# Designing a nanobody against a MarR family regulator

The target is a MarR family transcriptional regulator from Senegalimassilia, and the sequence used may be just one domain of it. The binder is a 117-residue nanobody (VHH).

Target sequence: MRKIHESDISLTPTQERLLGYIAAQTTISGAAQATKKELSQLMGCSVKTIDRAITRMSREGLIKVEPCHSENGGQLSNAYSVVNS

Starting nanobody: DVQLVESGGGVVQPGGSLRLSCVASGYTFSIFLIGWYRQAPGKEREKVAHIINNVNTGYADSAKGRFTISRDESKNTVYLQMNSLRPEDTAAYYCRALSHLAFGAYWGQGTLVTVSS

The predicted pose of the binder on its target:
């Protein structure tokens, strides 16, 4: 049986914090540029948790994700921004 | 800092309608998420609906098809239109706002909705 506050509308506290960080960086710099490892460290959670949060928020149209690649093909960073109206 | 004031609660019969309002003041441009929550006596507070960046709305299963969240940016107001009200919708209704300038929620003081014959 599914609890009502755990329904499809719920963001976890971590997801809310991440969305807030991306919103702040969108306001300040146009986007939040970071690797998932950097976001994991900032939010205090696993990279898998970051990946799931980004996937959900992108799917629901809350954020845009634009990939950034290093020249040596190593660590992949992305530019995240909030979608406004 | 953000301040929230709810209004529009009252007593209605089953099947009736109410429109709740949440008026925000302060640094409202920083708000990225506004939600409505409710708490019935003896129960846990539960999320009913949200609106995020004016592009995403979501509803609890108990509210889908009956409740509509909307935002009027010119008035810094978020509405919850509640139709086809049932006795189990009786609760104190609260507005909650999240701001990207602070890592906390702002809560209103609540407005009481009573659905009874």
């Amino acid at each position: 049986m599914r609890k009502i506050h755990e329904s499809d509308i719920s963001l976890t506290p971590t997801q809310e914090r991440l969305l807030g960080y991306i919103a702040a960086q969108t306001t300040i710099s146009g986007a939040a540029q970071a690797t998932k490892k950097e976001l994991s460290q900032l939010m205090g959670c696993s990279v898998k948790t970051i990946d799931r949060a980004i996937t959900r928020m992108s799917r629901e149209g809350l954020i845009k994700v634009e990939p950034c690649h290093s020249e040596n093909g190593g660590q992949l960073s992305n530019a995240y921004s909030v979608v406004n109206s | 800092d953000v301040q929230l004031v709810e209004s529009g609660g009252g007593v209605v019969q089953p099947g009736g309608s109410l429109r709740l309002s949440c008026v925000a003041s302060g640094y409202t441009f920083s708000i990225f998420l506004i939600g409505w929550y409710r708490q019935a006596p003896g129960k846990e507070r539960e999320k009913v609906a949200h609106i995020i960046n004016n592009v995403n709305t979501g509803y609890a299963d108990s509210a889908k098809g009956r409740f509509t969240i909307s935002r009027d940016e010119s008035k810094n107001t978020v509405y919850l239109q509640m139709n086809s009200l049932r006795p189990e919708d009786t609760a104190a209704y609260y507005c909650r706002a999240l701001s990207h300038l602070a890592f906390g929620a702002y809560w209103g003081q609540g407005t009481l909705v009573t659905v009874s014959s």

Numbering runs sequentially along each chain, without an antibody scheme. All structures and binding effects here are computed, and only experiments could confirm them.

The site spans a helical face of the target, including E16, R17, L19, G20, A23 and A24, and neighboring loops bearing I9 and L62. Initially, the nanobody's CDR1 and CDR3 loops meet the helical face, while CDR2 and the framework meet the target's loops. Each variant is made from, and compared with, the best design so far, called the incumbent.

## 1. F32H and L33R

In the binder's CDR1, F32 rests on target L19 and G20, and L33 grazes target L11 and E16. How do histidine and arginine fare in their places?

Prediction: The pair is damaging, and the starting design stays. No reliable pose emerges. Added polarity may suit the nonpolar patch poorly, though neither replacement can be blamed individually.

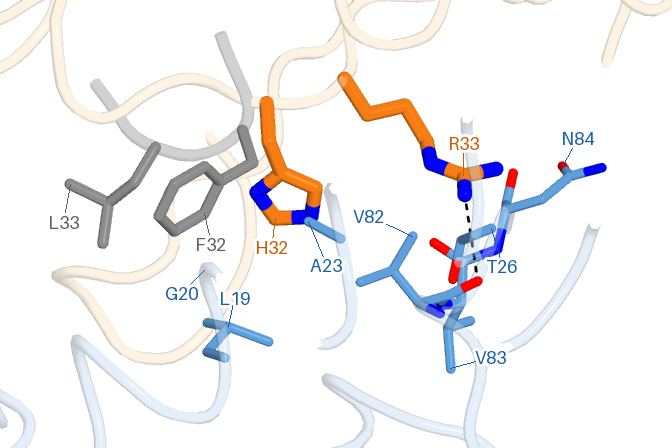
F32H and L33R near target L19, G20 and A23, with old side chains in gray, new ones in orange and target residues in blue. The close-ups each come from a single predicted structure, whose polar contacts are dashed; the text follows the consensus of the predictions, so the two can differ.

## 2. F103D

F103, in CDR3, only brushes target R17. What happens when an acid replaces its ring?

Prediction: F103D is damaging and is dropped. The binder's placement becomes uncertain. Aspartate could in principle pair with arginine, but losing the broad ring may cost more than that offers.

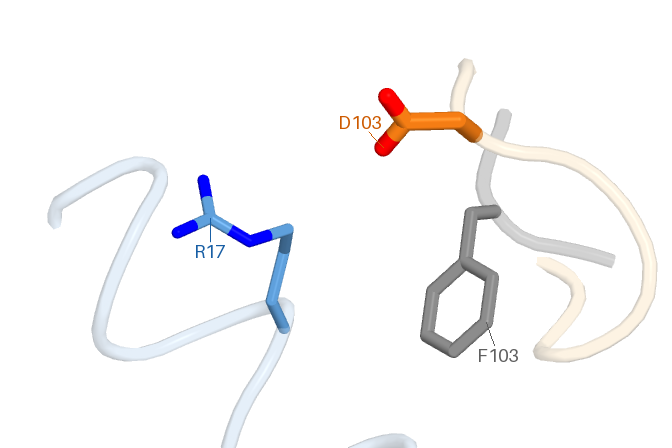
F103D beside target R17.

## 3. V55A and Y59Q

In CDR2, V55 lies against target S85, while Y59 lightly touches target S7 and I9. What follows from alanine and glutamine here?

Prediction: Together they are damaging, leaving no dependable pose, and neither is kept. Both remove hydrophobic surface, which might matter, but their effects cannot be separated.

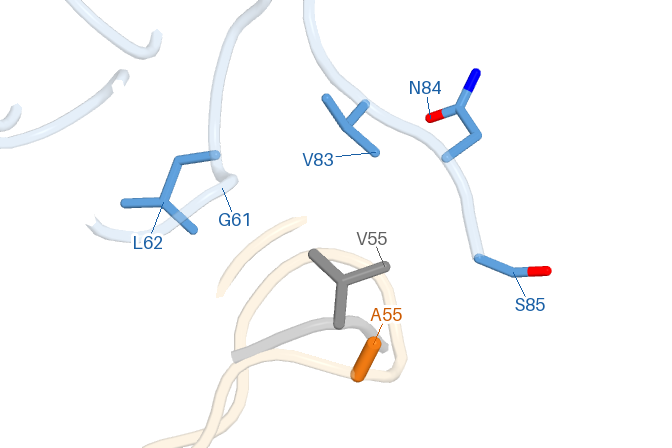
V55A laid onto the earlier design's pose, near target L62, N84 and S85.

## 4. R96Y

R96, in CDR3, forms a salt bridge with target E16. How does tyrosine compare?

Prediction: The replacement is damaging, so arginine stays. The complex cannot be modelled with confidence. A neutral ring cannot balance the glutamate's charge, making the lost salt bridge the likely cause.

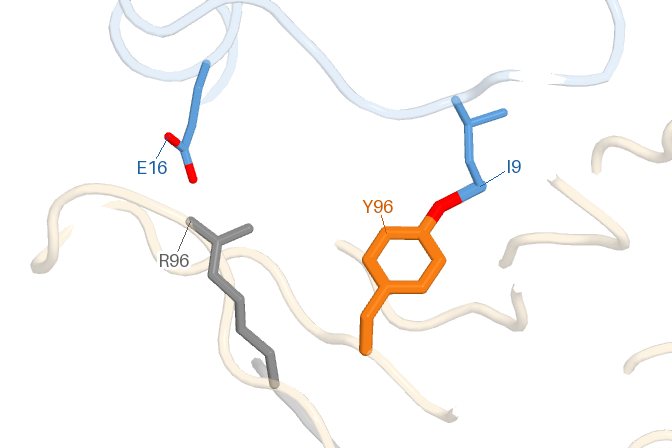
R96Y with target I9 and E16.

## 5. F32Y and G58V

Binder F32 sits on target L19 and G20, and G58 in CDR2 skims target I9. What does adding a hydroxyl to one and a branched side chain to the other do?

Prediction: This combination proves damaging and is set aside. No clear pose results. The hydroxyl may fit the nonpolar patch badly, or valine may strain a backbone suited to glycine.

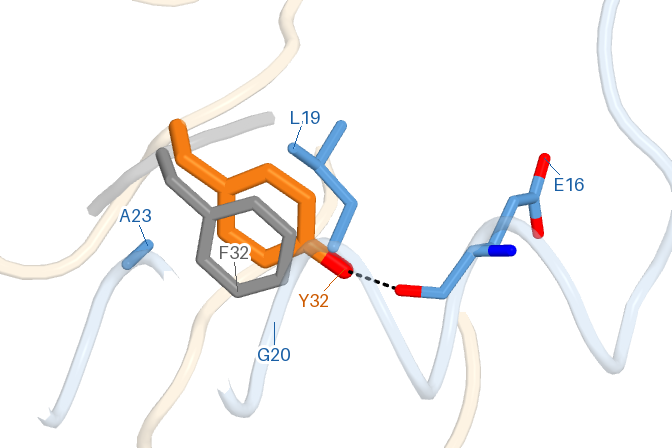
F32Y near target E16, L19, G20 and A23.

## 6. L33W

Binder L33 makes only glancing contact with target L11 and E16. What is the effect of a much larger tryptophan?

Prediction: L33W is damaging, and the incumbent stands. The binder finds no settled position. Since arginine also appeared in a losing variant, this spot may have little room beyond leucine.

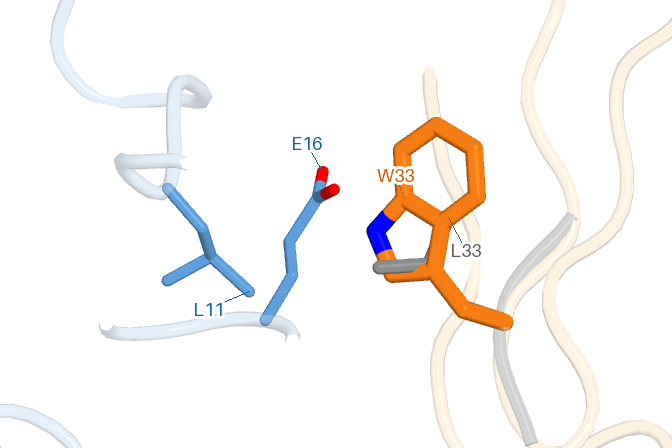
L33W laid onto the earlier design's pose, beside target L11 and E16.

## 7. Y59V and F103Y

Binder Y59 grazes target S7 and I9, and F103 grazes target R17. How does shrinking the first while giving the second a hydroxyl turn out?

Prediction: The pair is advantageous and becomes part of the incumbent. V59 still brushes target I9, Y103 has no consistent target contact, and binder H50 gains a hydrogen bond to target S7. The benefit may be indirect and cannot be assigned to either replacement.

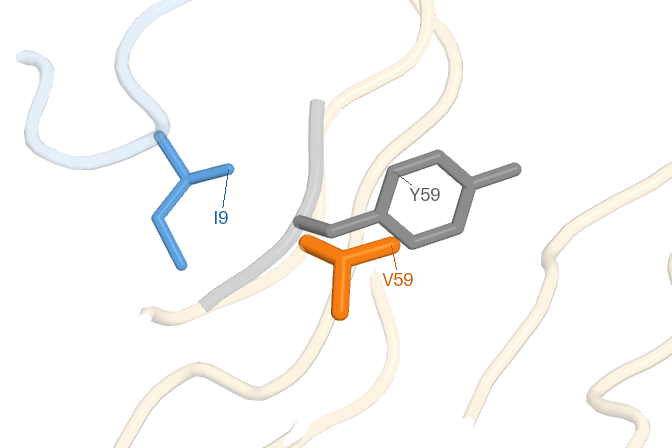
Y59V beside target I9.

## 8. N56S and L98F

N56, in CDR2, hydrogen-bonds to target S7 and the E60 backbone and leans on target L62. L98, in CDR3, rests against target E16. What do a shorter serine and a bulkier phenylalanine bring?

Prediction: They are severely damaging, and both are discarded. No trustworthy pose remains. Serine may fall short of asparagine's partners, while phenylalanine may crowd target E16.

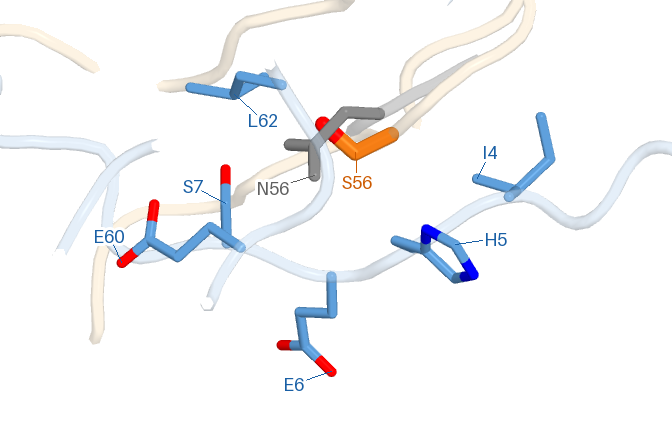
N56S laid onto the earlier design's pose, near target S7, E60 and L62.

## 9. F32Y and N56S

Binder F32 now covers target L19, G20 and A23, while N56 reaches target S7, E60 and L62. How do tyrosine and serine behave together?

Prediction: The result is strongly damaging, with no convincing pose, and the incumbent holds. This large loss and the previous one share N56S, which casts suspicion on it, although it is not tested alone.

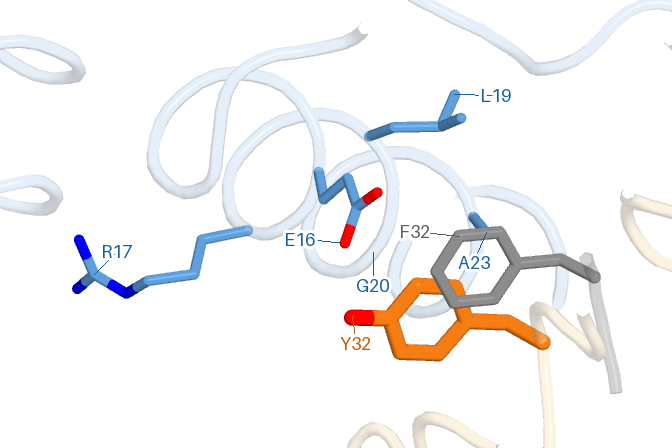
F32Y with target E16, R17, L19, G20 and A23.

## 10. A102P

A102, in CDR3, has no lasting contact with the target. What does proline do here?

Prediction: A102P is highly advantageous and is carried forward. Proline makes no steady contact either, but the pose shifts. Binder L101 now lies against target A24, and Y103 against target E16 and R17, while the bond from binder H50 to target S7 disappears. Proline restricts backbone rotation, so it probably holds CDR3 in a shape that presents its neighbors to the helix.

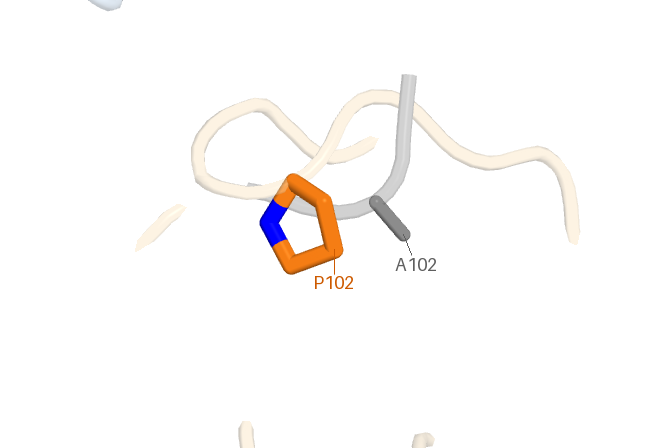
A102P, with no target residue close enough to be drawn.

## 11. I52Q and L98N

I52, in CDR2, packs against target L62, and binder L98 against target E16. What comes of exchanging both for polar amides?

Prediction: The exchange is damaging and is not adopted. Q52 hydrogen-bonds to the target L62 backbone and touches L62 and V82, while N98 hydrogen-bonds to target E16. However, binder V55, N56 and L101 lose their packing on target S85, L62 and A24, respectively. The new bonds apparently fail to repay that loss, perhaps because polar groups must shed water to form them.

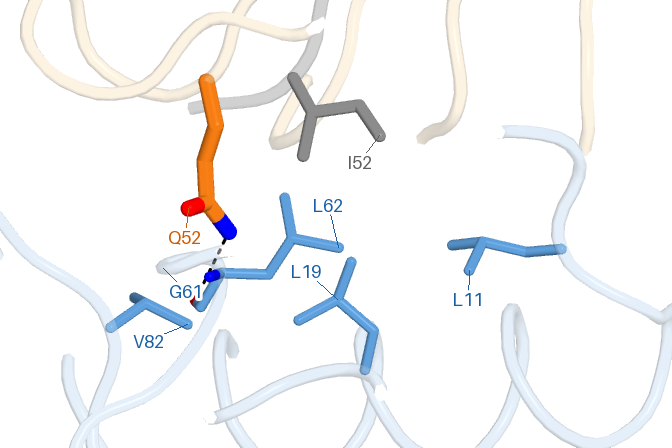
I52Q near target L19, L62 and V82.

## 12. H50V

H50, in CDR2, rests on target I9. How does valine serve against this hydrophobic partner?

Prediction: H50V is very damaging, so histidine remains. Valine makes no stable target contact, and the pose moves. It is probably too short to reach target I9, so matching hydrophobic character is not enough.

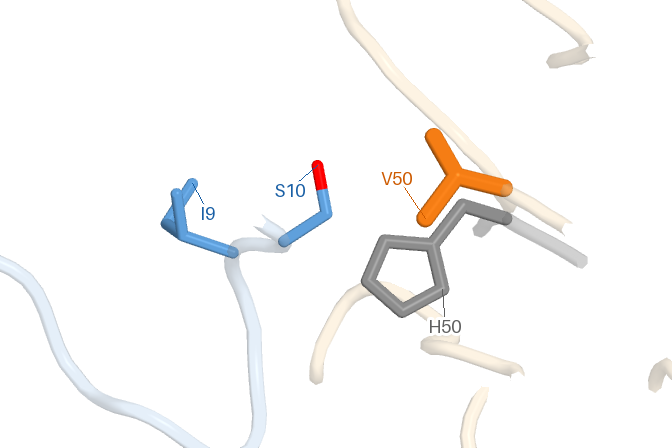
H50V beside target I9 and S10.

## 13. N53E and V59N

N53, in CDR2, touches target V82 and hydrogen-bonds to the V83 backbone. Binder V59 skims target D8 and I9. What if they become glutamate and asparagine?

Prediction: The pair is heavily damaging and is rejected. Its pose is unresolved. Glutamate lacks asparagine's side-chain hydrogen-bond donor and brings charge beside a valine, a plausible cause, though V59N may contribute.

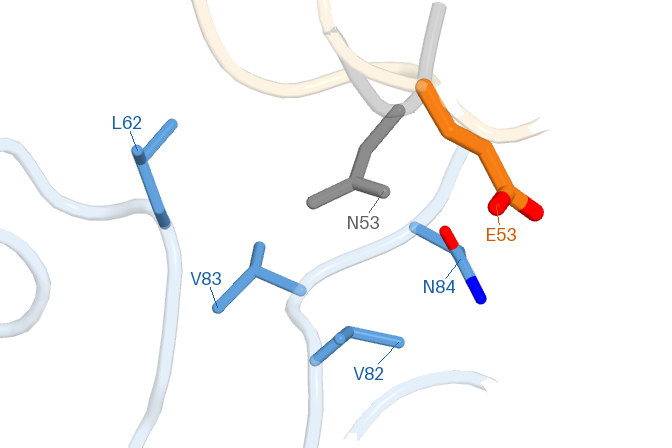
N53E laid onto the earlier design's pose, near target L62, V82, V83 and N84.

## 14. Y103H

Binder Y103 lies across target E16, R17 and G20. How does a smaller ring perform?

Prediction: Y103H is tolerated, ranking about level with the incumbent, which keeps its tyrosine. Histidine still meets target E16 and R17 but not G20, and binder V55 loses contact with target S85. A flat ring seems to supply most of what this position needs.

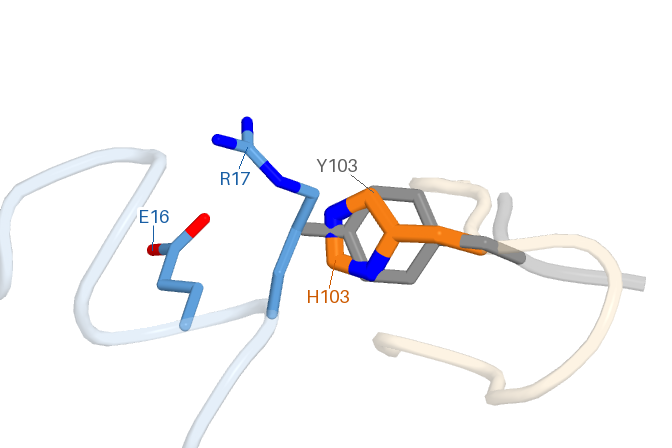
Y103H beside target E16 and R17, with the old binder laid onto the new pose.

## 15. Y103S

The same tyrosine covers target E16, R17 and G20. What about serine, which has a hydroxyl but no ring?

Prediction: Serine is severely damaging and is not retained. No reliable pose is found. Together with the aspartate and histidine results, this suggests that the ring matters more than the hydroxyl.

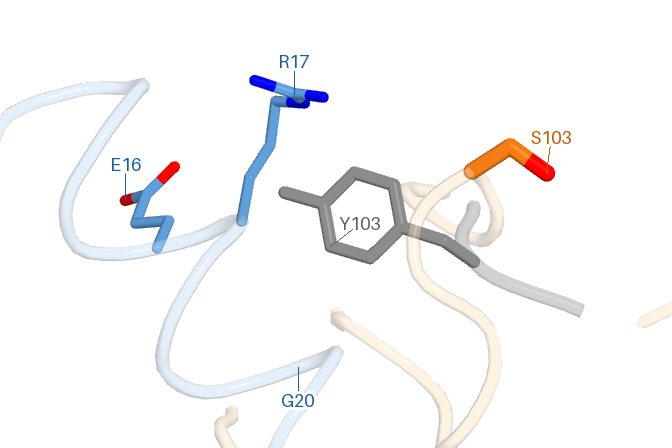
Y103S laid onto the earlier design's pose, near target E16, R17 and G20.

## 16. N53K and V55K

Binder N53 engages target V82 and the V83 backbone, and V55 touches target S85. How are lysines received at both positions?

Prediction: They are strongly damaging, and the incumbent is unchanged. The binder has no well-defined placement. Long, charged side chains may suit this uncharged stretch poorly. Either charge at position 53 now accompanies a large loss, though always alongside another replacement.

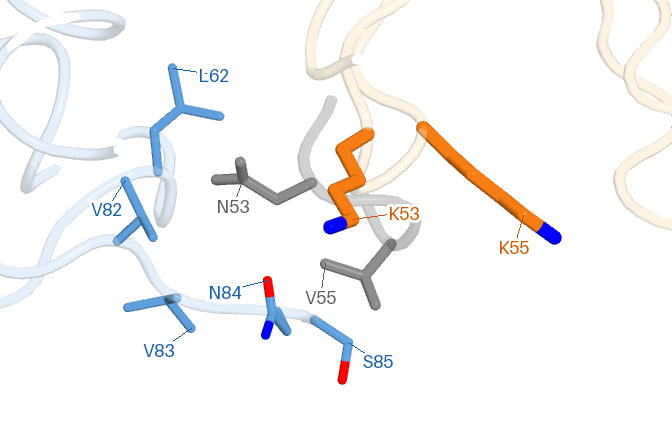
N53K and V55K near target V82, V83, N84 and S85.

## 17. S99D and H100A

In CDR3, S99 has no persistent target contact, while H100 lies on target G20, A23 and A24. What results from aspartate and alanine?

Prediction: The pair is advantageous and joins the incumbent. D99 has no steady target contact, A100 keeps target A23 and A24, and binder Y103 gains a hydrogen bond to the target R17 backbone. A smaller side chain may let the loop settle against the helix, but aspartate could also influence its shape.

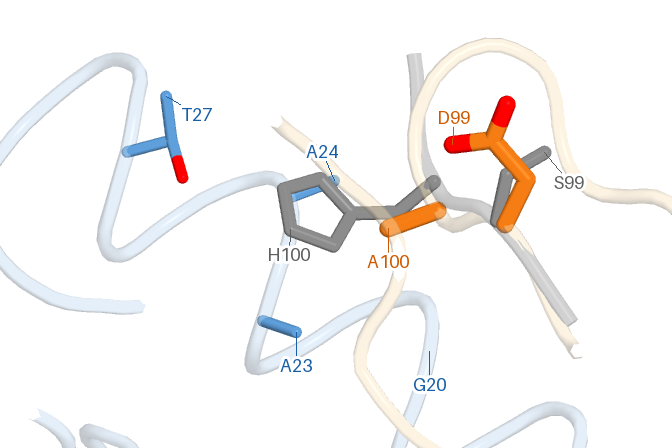
H100A and S99D near target G20, A23, A24 and T27.

## The resulting design

The best design overall carries Y59V, S99D, H100A, A102P and F103Y. It is predicted to be far better than the start, with a confidently modelled interface.

Final nanobody: DVQLVESGGGVVQPGGSLRLSCVASGYTFSIFLIGWYRQAPGKEREKVAHIINNVNTGVADSAKGRFTISRDESKNTVYLQMNSLRPEDTAAYYCRALDALPYGAYWGQGTLVTVSS

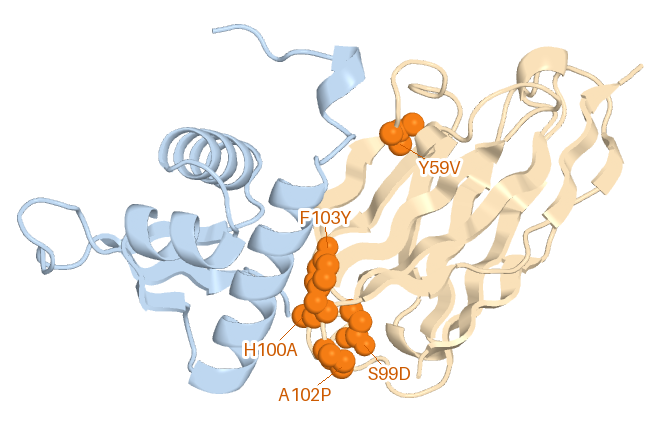
The whole final complex, with the target in pale blue, the binder in pale orange and side chains that differ from the start as orange spheres.

## What this target wants

Along the target's helix, the predictions favor close packing and a positive partner for E16. Binder R96 supplies that charge, with L98 resting on the same glutamate. Binder F32 covers target L19, G20 and A23, while A100 and L101 span target A23, A24, T27 and I28. Position 103 favors a ring, tyrosine or histidine, over target E16 and R17. Proline at 102 brings a large predicted gain, probably by shaping CDR3.

Away from the helix, binder H50, with framework K47, packs on target I9 and hydrogen-bonds to its backbone, and A60 adds packing. Hydrophobic I52 bridges target L19 and L62. The binder's neutral N53 and N56 also meet target L62, with N53 bonding to its backbone and touching V82 and N84.

The predictions disfavor tyrosine at binder position 96, tryptophan at 33, valine at 50, and small polar residues at 103. On the weaker evidence of paired replacements, they also discourage altering F32, shortening N56, charging position 53, or trading the hydrophobic side chains at 52 and 98 for amides.